# A nanobody against a Rieske domain-containing protein

The starting design is a 112-residue nanobody that lies against the β-strands of a Rieske domain-containing protein from Agrilactobacillus, using its framework as well as its complementarity-determining regions (CDRs).

Target sequence: MADIPLKMGLEVQNGAQSMAIFKLSDTEVYAIGNICPHRQGPLADGMVTGKAVICPLHSWQISLLNGEPLLENAGKAGVPTYETIIEAGKLYVMVD

Starting nanobody: EVQLVESGGGLVQAGGSLRLSCVASGITLSGNNLAWYRQPPGNERDWVATIHGSLEVYADSVKGRFTVSRDNAKNTLYLQMNSLEPEDTATYYCWDKNNRIWGQGTLVTVSS

In silico complex, binder last:
Amino acid sequence: MADIPLKMGLEVQNGAQSMAIFKLSDTEVYAIGNICPHRQGPLADGMVTGKAVICPLHSWQISLLNGEPLLENAGKAGVPTYETIIEAGKLYVMVD
Amino acid sequence: EVQLVESGGGLVQAGGSLRLSCVASGITLSGNNLAWYRQPPGNERDWVATIHGSLEVYADSVKGRFTVSRDNAKNTLYLQMNSLEPEDTATYYCWDKNNRIWGQGTLVTVSS
């Protein structure tokens, strides 16, 4: 059974930038831009599958690793990614 | 009436500490997605830290210096700020995402 409670996106706003943070495990966390490049769907509300998130509006799959669209949308515009650091159970996100 | 009220701001020397409080009334903070933001003079509002359940998330600029916490019995969100730097000068706001409400802000000025 997948770890369903740990796969919810967390929306964080930094100025004009909206970020989505996904915790897949206690040691695996990803931060990407929240606004899907297709129709601006909020990726934080999307379903996580493997190391990708499915945009809730038109089901584009976006890689959590590099923010790029996958499958039939590969090569199109993606979202930015943000480096994350986990120390002593706390998460740090490199924002600009 | 529903509101968030920040307090604890003020003038402090570089290297000093302050503890900000955000007291909620008319809503309950327990279990909510709560955050601190700050707005430096003449700049956009920047994210500082988020607490949601047991998850604490921080901007890298405050790593090791700031700690977000919540006291559910007092319905209060806290930001402990240590090793303050002049770049931390800003108006600090609390945010409850679940209720989509901002506090009115508390000014922190860090002098060199």
């Amino acid at each position: 059974m997948a770890d369903i409670p740990l796969k919810m996106g967390l929306e964080v706003q930094n100025g004009a930038q909206s970020m989505a943070i996904f915790k897949l495990s206690d040691t695996e966390v990803y931060a990407i831009g929240n606004i899907c490049p297709h129709r601006q769907g909020p990726l934080a509300d999307g379903m996580v599958t493997g190391k990708a998130v499915i945009c809730p509006l038109h089901s584009w799959q976006i890689s959590l690793l590099n923010g790029e669209p996958l499958l039939e949308n590969a090569g199109k515009a993606g979202v930015p990614t943000y480096e994350t650091i986990i120390e002593a159970g706390k998460l740090y996100v490199m924002v600009d | 009436e529903v509101q968030l009220v920040e307090s604890g701001g003020g003038l402090v020397q570089a290297g000093g500490s302050l503890r900000l409080s955000c007291v909620a009334s008319g809503i309950t903070l327990s279990g909510n997605n709560l955050a601190w933001y700050r707005q430096p003079p003449g700049n956009e509002r920047d994210w500082v830290a988020t607490i949601h359940g047991s998850l604490e998330v921080y901007a890298d600029s405050v790593k090791g210096r700031f700690t977000v916490s919540r006291d559910n019995a007092k319905n209060t969100l806290y930001l402990q700020m240590n090793s303050l730097e002049p770049e931390d000068t800003a108006t600090y706001y609390c945010w409850d995402k679940n209720n989509r409400i901002w506090g009115q802000g508390t000014l922190v000025t860090v002098s060199s």

All structures and binding outcomes described here come from computation, and none has been measured. Residues are numbered sequentially along each chain, without an antibody numbering scheme.

Binder Glu56, Tyr58 and Asp60 form backbone hydrogen bonds with target Leu91 and Val93, much as neighboring strands do in a sheet. The binder's Trp47 rests on a largely hydrophobic patch that includes target Val12, Met19, Val93 and Val95, while its Asn33 and Thr50 meet target Leu10. Salt bridges join binder Lys63 to target Glu87 and binder Lys97 to target Glu11.

Each round introduces one or more mutations into the template, the best nanobody so far, and is judged against it.

## CDR3 and the CDR2 strand

Round 1 changes lysine 97 to histidine in CDR3, and predicted affinity increases. Lys97 both packs against target Glu11 and forms a salt bridge with it, whereas His97 keeps only the packing. The charge pair is apparently dispensable, perhaps because a compact ring loses less freedom on binding than a long, flexible lysine. His97 enters the template.

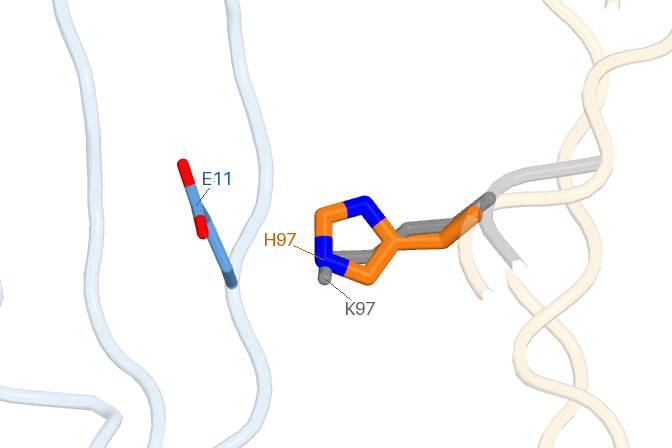
Lysine 97 to histidine beside target Glu11, with the old side chain in gray, the new one in orange and the target in blue. Here and below, any dashes link polar atoms that lie close in one sampled model; the discussion ignores those that don't recur across predictions.

Round 2 combines leucine 55 to valine with tyrosine 58 to threonine, both in CDR2. The pair is predicted to be severely damaging. Leu55 lies against target Leu10, which the shorter valine only grazes. Thr58 preserves the backbone bonds and the contact with target Tyr92 but no longer reaches target Lys90. Reduced packing is a plausible cause, despite a new contact between binder Val57 and target Val93.

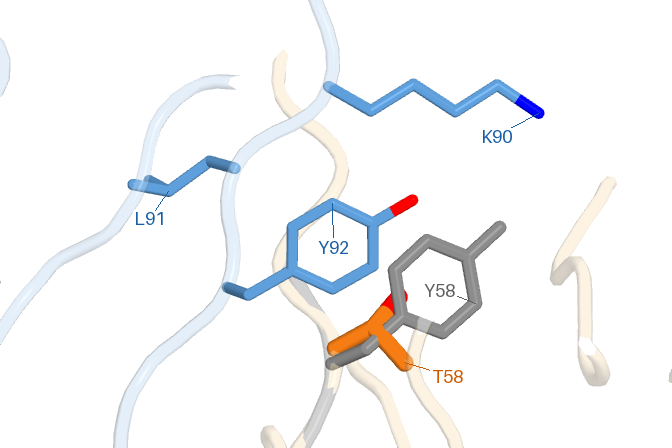
Tyrosine 58 to threonine, with target Lys90, Leu91 and Tyr92.

In round 3, tyrosine 58 to tryptophan and histidine 97 to arginine are together computed to be unfavorable. Trp58 holds the strand pairing and stays against target Tyr92, but loses target Lys90. Arg97 exchanges packing against target Glu11 for a salt bridge. Restoring that charge pair is thus not enough to improve this variant, although the cost cannot be assigned to either mutation.

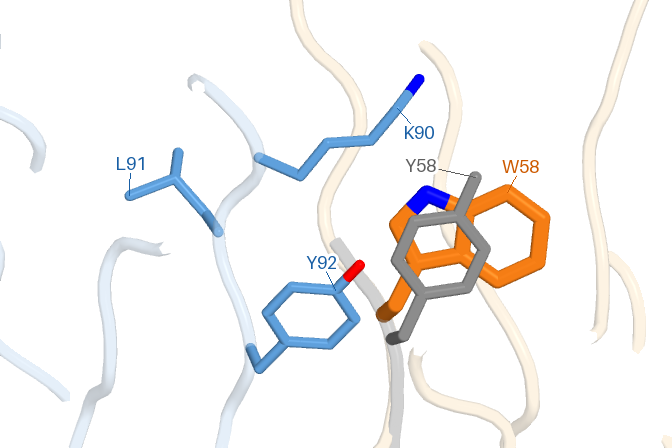
Tyrosine 58 to tryptophan, with target Lys90, Leu91 and Tyr92.

Round 4 changes asparagine 33 to proline in CDR1, along with leucine 55 to serine and glutamate 56 to tyrosine. Predicted affinity decreases sharply. In the template, Asn33 and Leu55 touch target Leu10, and Glu56 pairs with the backbone of target Leu91. The variant cannot be placed reliably, so its contacts are unknown. Proline restricts the backbone and serine removes hydrophobic surface, but any of the three mutations could be responsible.

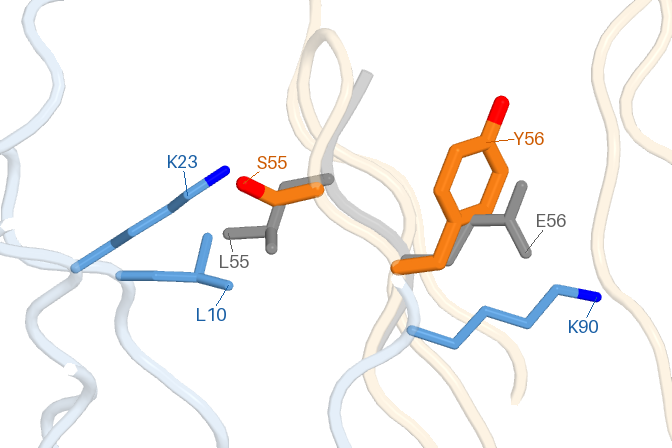
Leucine 55 to serine and glutamate 56 to tyrosine, laid onto the template's pose near target Leu10, Lys23 and Lys90.

Round 5 makes a single mutation, glutamate 56 to phenylalanine, which greatly underperforms in silico. Again no dependable pose emerges. Glu56 bonds to target Leu91 through its backbone, which phenylalanine could also do, so that contact does not explain the loss. The site may be poorly suited to an aromatic ring, a reading consistent with Tyr56 in round 4.

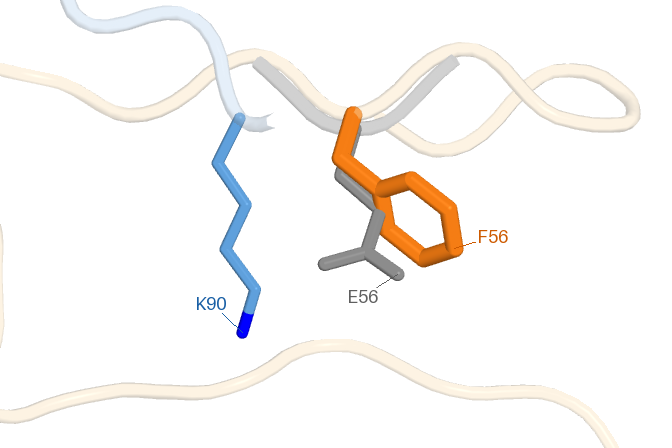
Glutamate 56 to phenylalanine, laid onto the template's pose beside target Lys90.

## The surface around target Leu10 and Val12

Round 6 pairs asparagine 33 to threonine with leucine 55 to tyrosine, and the result is computed to be highly unfavorable. Both original residues rest on target Leu10. Afterward Thr33 scarcely reaches it, Tyr55 lies against target Lys23 instead, and the nanobody shifts. Uncovering the hydrophobic leucine while accommodating a bulky ring may account for the loss.

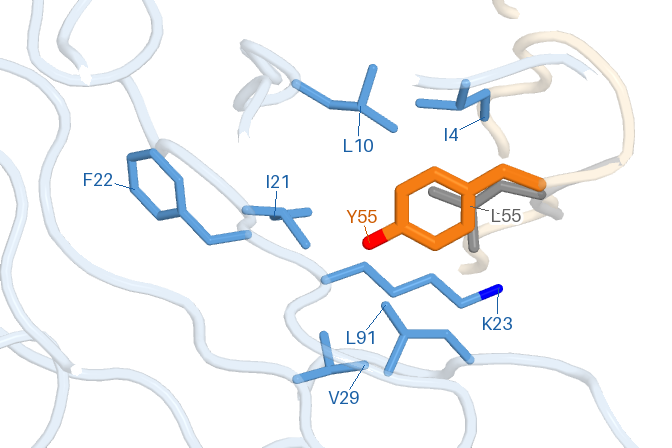
Leucine 55 to tyrosine among target residues including Leu10, Ile21, Lys23 and Leu91.

Round 7 changes asparagine 33 to glutamine, threonine 50 to valine and leucine 55 to isoleucine. This set is predicted to be advantageous. Gln33, longer by a methylene group, keeps the contact with target Leu10 and adds a hydrogen bond to the backbone of target Glu11. In CDR2, Val50 replaces a hydroxyl with a methyl group and moves its packing from target Leu10 to target Val12, a good nonpolar match. Ile55 leaves target Leu10 for target Lys23.

Elsewhere, binder Trp47 gains a backbone bond with target Gln13 and packing against target Ile21, and binder Asp46 meets target Asn14, while binder Tyr58 loses target Lys90. The benefit may come from a better fit across this whole face, and no single mutation can claim it. All three join His97 in the template.

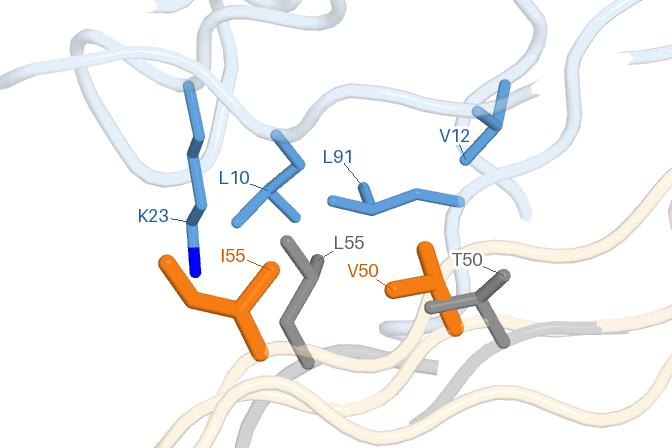
Leucine 55 to isoleucine and threonine 50 to valine, with target Leu10, Val12, Lys23 and Leu91.

With valine 50 to tyrosine and isoleucine 55 to lysine in round 8, predicted affinity decreases steeply. The model finds no convincing arrangement of the two proteins. Judging from the old contacts, tyrosine may be too large for the space beside target Val12, and Lys55 would bring a positive charge close to target Lys23.

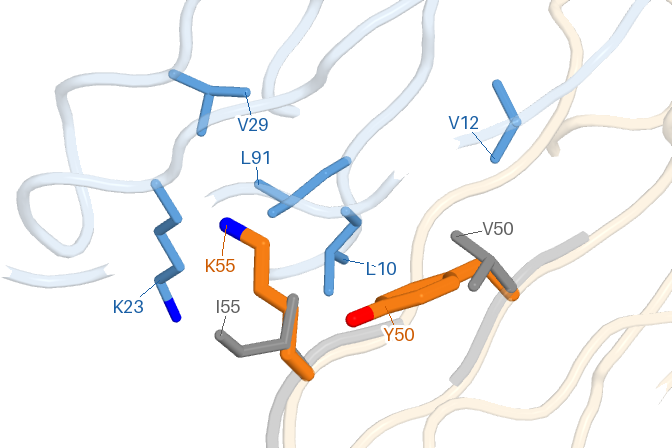
Isoleucine 55 to lysine and valine 50 to tyrosine, superimposed on the template's pose near target Leu10, Val12 and Lys23.

Round 9 introduces valine 50 to isoleucine and valine 57 to tryptophan, a combination predicted to be very damaging. In the template, Val50 meets target Val12, and Val57 sits against target Ile21 and Leu91. Both replacements are hydrophobic but larger, so crowding is a reasonable guess, though there is no trustworthy pose to confirm it.

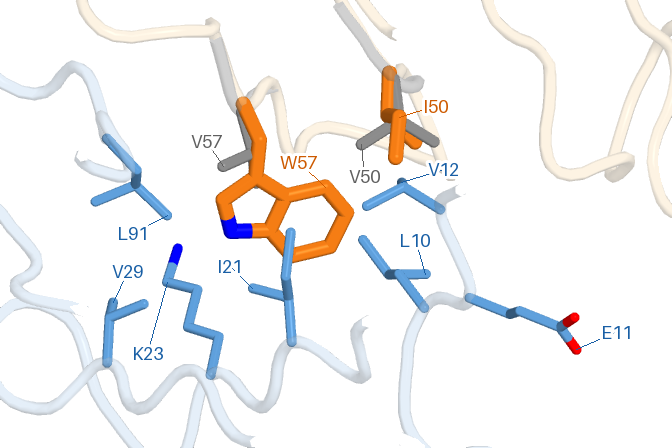
Valine 57 to tryptophan and valine 50 to isoleucine, laid onto the template's pose near target Val12, Ile21 and Leu91.

## Along the target strand from Lys90 to Val93

Round 10 tests tyrosine 58 to tryptophan alone, and it is computed to be strongly unfavorable. Locally, little seems amiss: Trp58 retains the backbone bonds and the packing against target Tyr92 and adds target Lys90, while binder Glu56 regains its backbone bond with target Leu91. The losses lie in the framework, where Asp46 leaves target Asn14, and Trp47 gives up both its hydrogen bond to that residue and its contact with target Ile21. The larger ring may gain local contact at the expense of the fit farther away.

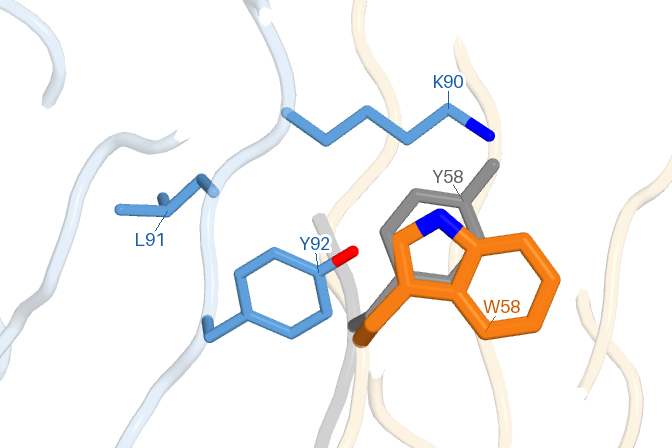
Tyrosine 58 to tryptophan beside target Lys90, Leu91 and Tyr92.

Round 11 changes isoleucine 55 to methionine and valine 57 to serine. The variant underperforms in silico by a wide margin, and its position on the target is uncertain. A small, polar serine would probably cover target Ile21 and Leu91 less well than valine does, while methionine puts a more flexible chain next to target Lys23.

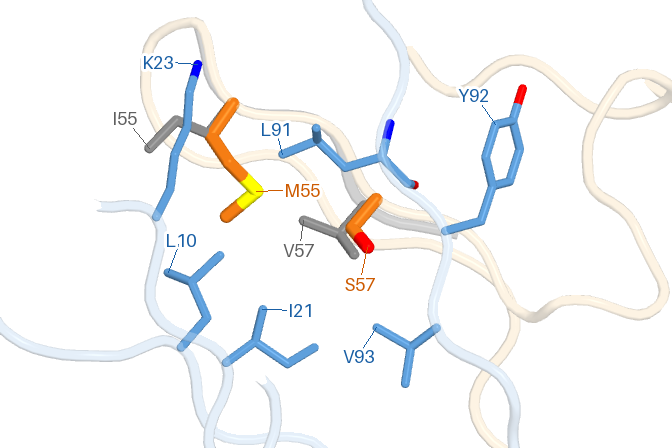
Isoleucine 55 to methionine and valine 57 to serine, superimposed on the template's pose near target Ile21, Lys23 and Leu91.

Round 12 brings together valine 50 to leucine, valine 57 to proline and tyrosine 58 to lysine. Predicted affinity decreases greatly, and no reliable complex is obtained. Proline lacks an amide hydrogen and often distorts strands, so it could disturb the adjacent pairing with target Leu91 and Val93. Losing the aromatic ring against target Tyr92, or adding bulk against target Val12, could also contribute.

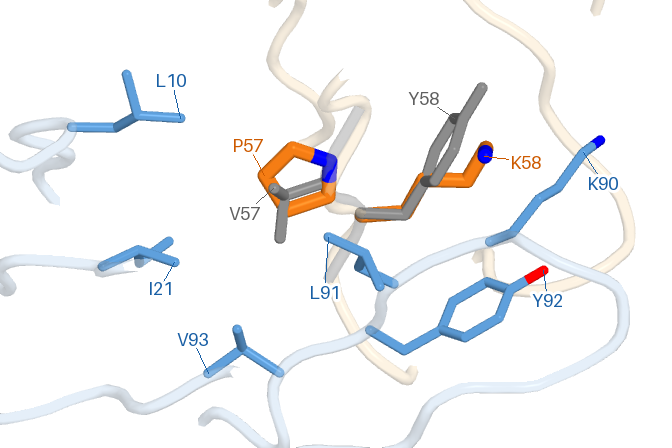
Valine 57 to proline and tyrosine 58 to lysine, laid onto the template's pose near target Ile21, Leu91, Tyr92 and Val93.

In round 13, valine 50 to isoleucine, glutamate 56 to isoleucine and alanine 59 to serine are jointly predicted to be damaging. The nanobody adopts a different pose. Whereas Glu56 only brushes target Leu91, Ile56 packs against target Lys90 and Tyr92 and makes the backbone bonds to target Leu91 and Val93 that Tyr58 makes in the template. Ile50 meets target Asn14 instead of Val12, and Ser59 loses alanine's faint contacts. The strand appears to have slipped in register, so richer contacts at one position need not mean a better interface.

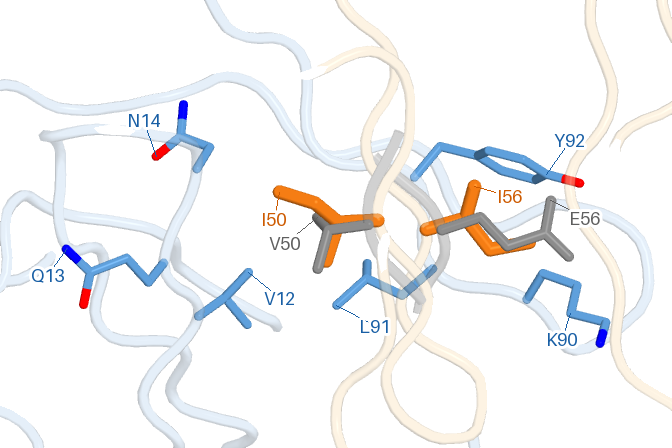
Glutamate 56 to isoleucine and valine 50 to isoleucine, with the template laid onto the new pose near target Val12, Asn14, Lys90 and Tyr92.

## Across the three CDRs

Round 14 changes glutamine 33 to tyrosine, valine 50 to glutamine and histidine 52 to valine, and is computed to be highly unfavorable. In the template, Gln33 and His52 both contact target Leu10, Gln33 bonds to the backbone of target Glu11, and Val50 covers target Val12. The new contacts cannot be established, but the mutations probably remove that hydrogen bond and set a polar amide against nonpolar surface.

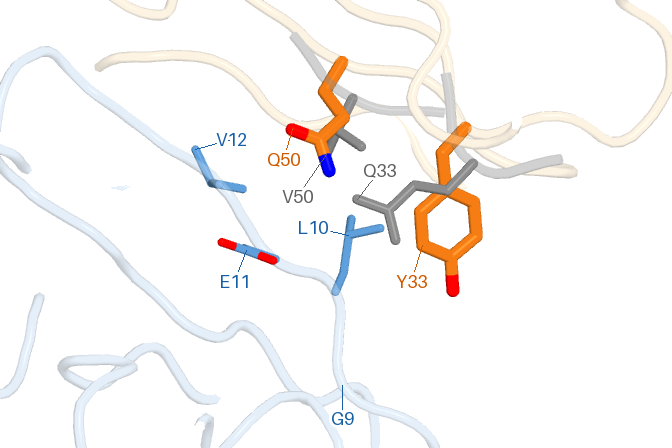
Glutamine 33 to tyrosine and valine 50 to glutamine, with target Gly9, Leu10, Glu11 and Val12.

Round 15 changes asparagine 32 to histidine in CDR1 and glycine 53 to lysine in CDR2. The variant outperforms the template in silico. Neither position makes a lasting contact with the target before or after, and the only contact change is that binder Asp46 leaves target Asn14. The contacts therefore do not explain the gain, though an effect on loop shape or flexibility is possible. His32 and Lys53 are both carried forward.

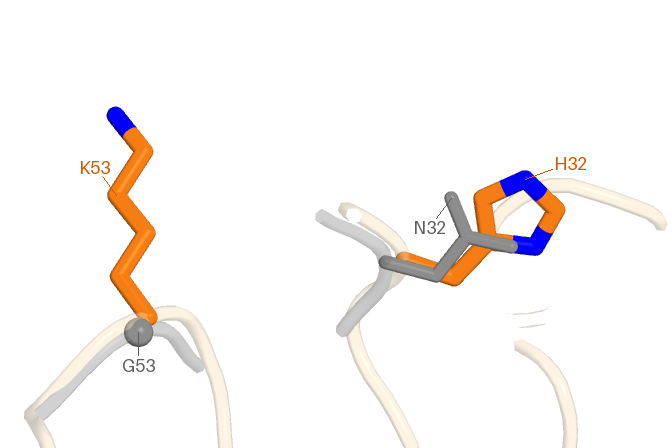
Glycine 53 to lysine and asparagine 32 to histidine, with no target residue near enough to be drawn.

Round 16 combines valine 50 to phenylalanine, tyrosine 58 to phenylalanine and alanine 59 to glycine. A large decrease in predicted affinity follows, with no well-defined pose. Phe50 may crowd target Val12, Phe58 lacks the hydroxyl of the ring that lies against target Tyr92, and glycine may loosen the backbone beside the strand pairing. These effects cannot be separated.

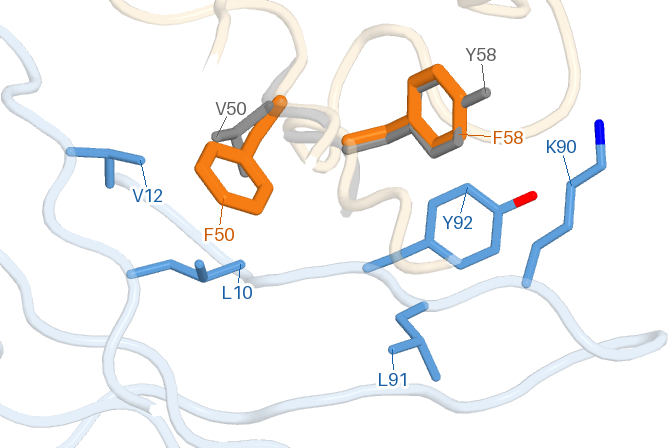
Tyrosine 58 to phenylalanine and valine 50 to phenylalanine, superimposed on the template's pose near target Leu10, Val12 and Tyr92.

In round 17, valine 57 to isoleucine together with histidine 97 to tyrosine is predicted to be severely damaging. Ile57 keeps the contacts with target Ile21 and Leu91, and Tyr97 adds a hydrogen bond to the packing against target Glu11. However, binder Glu44 loses its hold on target Gly15 and Ala16, and binder Arg45 loses its backbone bond with target Gly15. As in round 10, larger side chains seem to fit locally while unseating the framework.

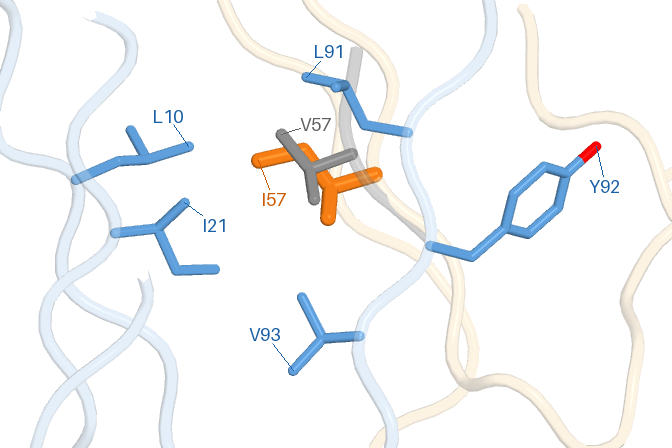
Valine 57 to isoleucine among target residues including Leu10, Ile21 and Leu91.

Round 18 changes valine 57 to phenylalanine, tyrosine 58 to leucine and, in CDR3, arginine 100 to leucine. The variant heavily underperforms in silico and cannot be positioned with confidence. Arg100 makes only glancing contact with target Glu11, so suspicion falls more naturally on added bulk against target Ile21 and Leu91 and on the missing ring beside target Tyr92, though neither is isolated.

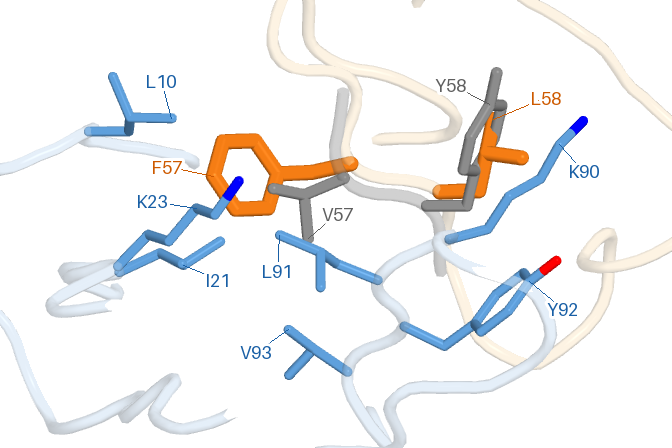
Valine 57 to phenylalanine and tyrosine 58 to leucine, laid onto the template's pose near target Ile21, Leu91 and Tyr92.

## The interface as a whole

The best design is the template from round 15, which differs from the start by His32, Gln33, Val50, Lys53, Ile55 and His97. It far outperforms the starting nanobody in silico, and its interface is predicted with confidence.

Final nanobody: EVQLVESGGGLVQAGGSLRLSCVASGITLSGHQLAWYRQPPGNERDWVAVIHKSIEVYADSVKGRFTVSRDNAKNTLYLQMNSLEPEDTATYYCWDHNNRIWGQGTLVTVSS

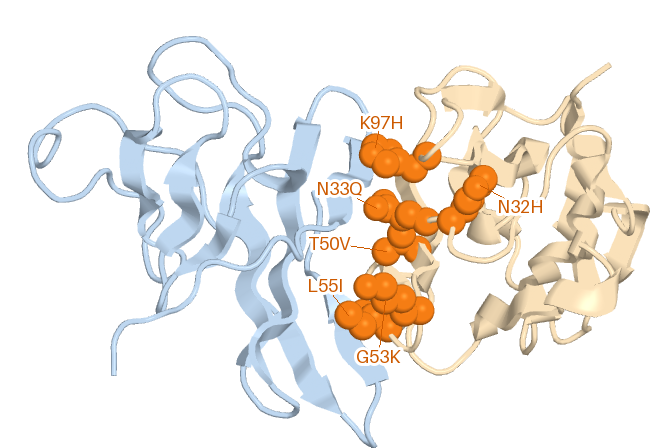
The final complex, with the target in pale blue, the binder in pale orange and the side chains that differ from the start as orange spheres.

The predictions favor a binder that pairs its backbone with target Leu91 and Val93 through Tyr58 and Asp60 while keeping its framework seated. Binder Trp47 covers the hydrophobic patch, Tyr37, Glu44 and Arg45 bond to the target backbone from Gln13 to Ala16, and binder Lys63 pairs with target Glu87. These framework residues are never varied, so their importance is inferred from their contacts.

Around this core, the favored binder side chains are mostly modest in size: a glutamine at 33 that reaches the backbone of target Glu11, small nonpolar valines at 50 and 57 against target Val12, Ile21 and Leu91, and isoleucine at 55 beside target Lys23. Histidines at 52 and 97 pack against target Leu10 and Glu11, respectively, with no salt bridge required. Binder His32 and Lys53 are favored as a pair without steady target contact.

The predictions argue most directly against phenylalanine at 56 and tryptophan at 58, each tested alone. Evidence from combined mutations also discourages anything larger than valine at 50 and the replacement of Val57 or Tyr58. Above all, they disfavor gaining a local contact at the cost of the strand register or the framework's hydrogen bonds to the target.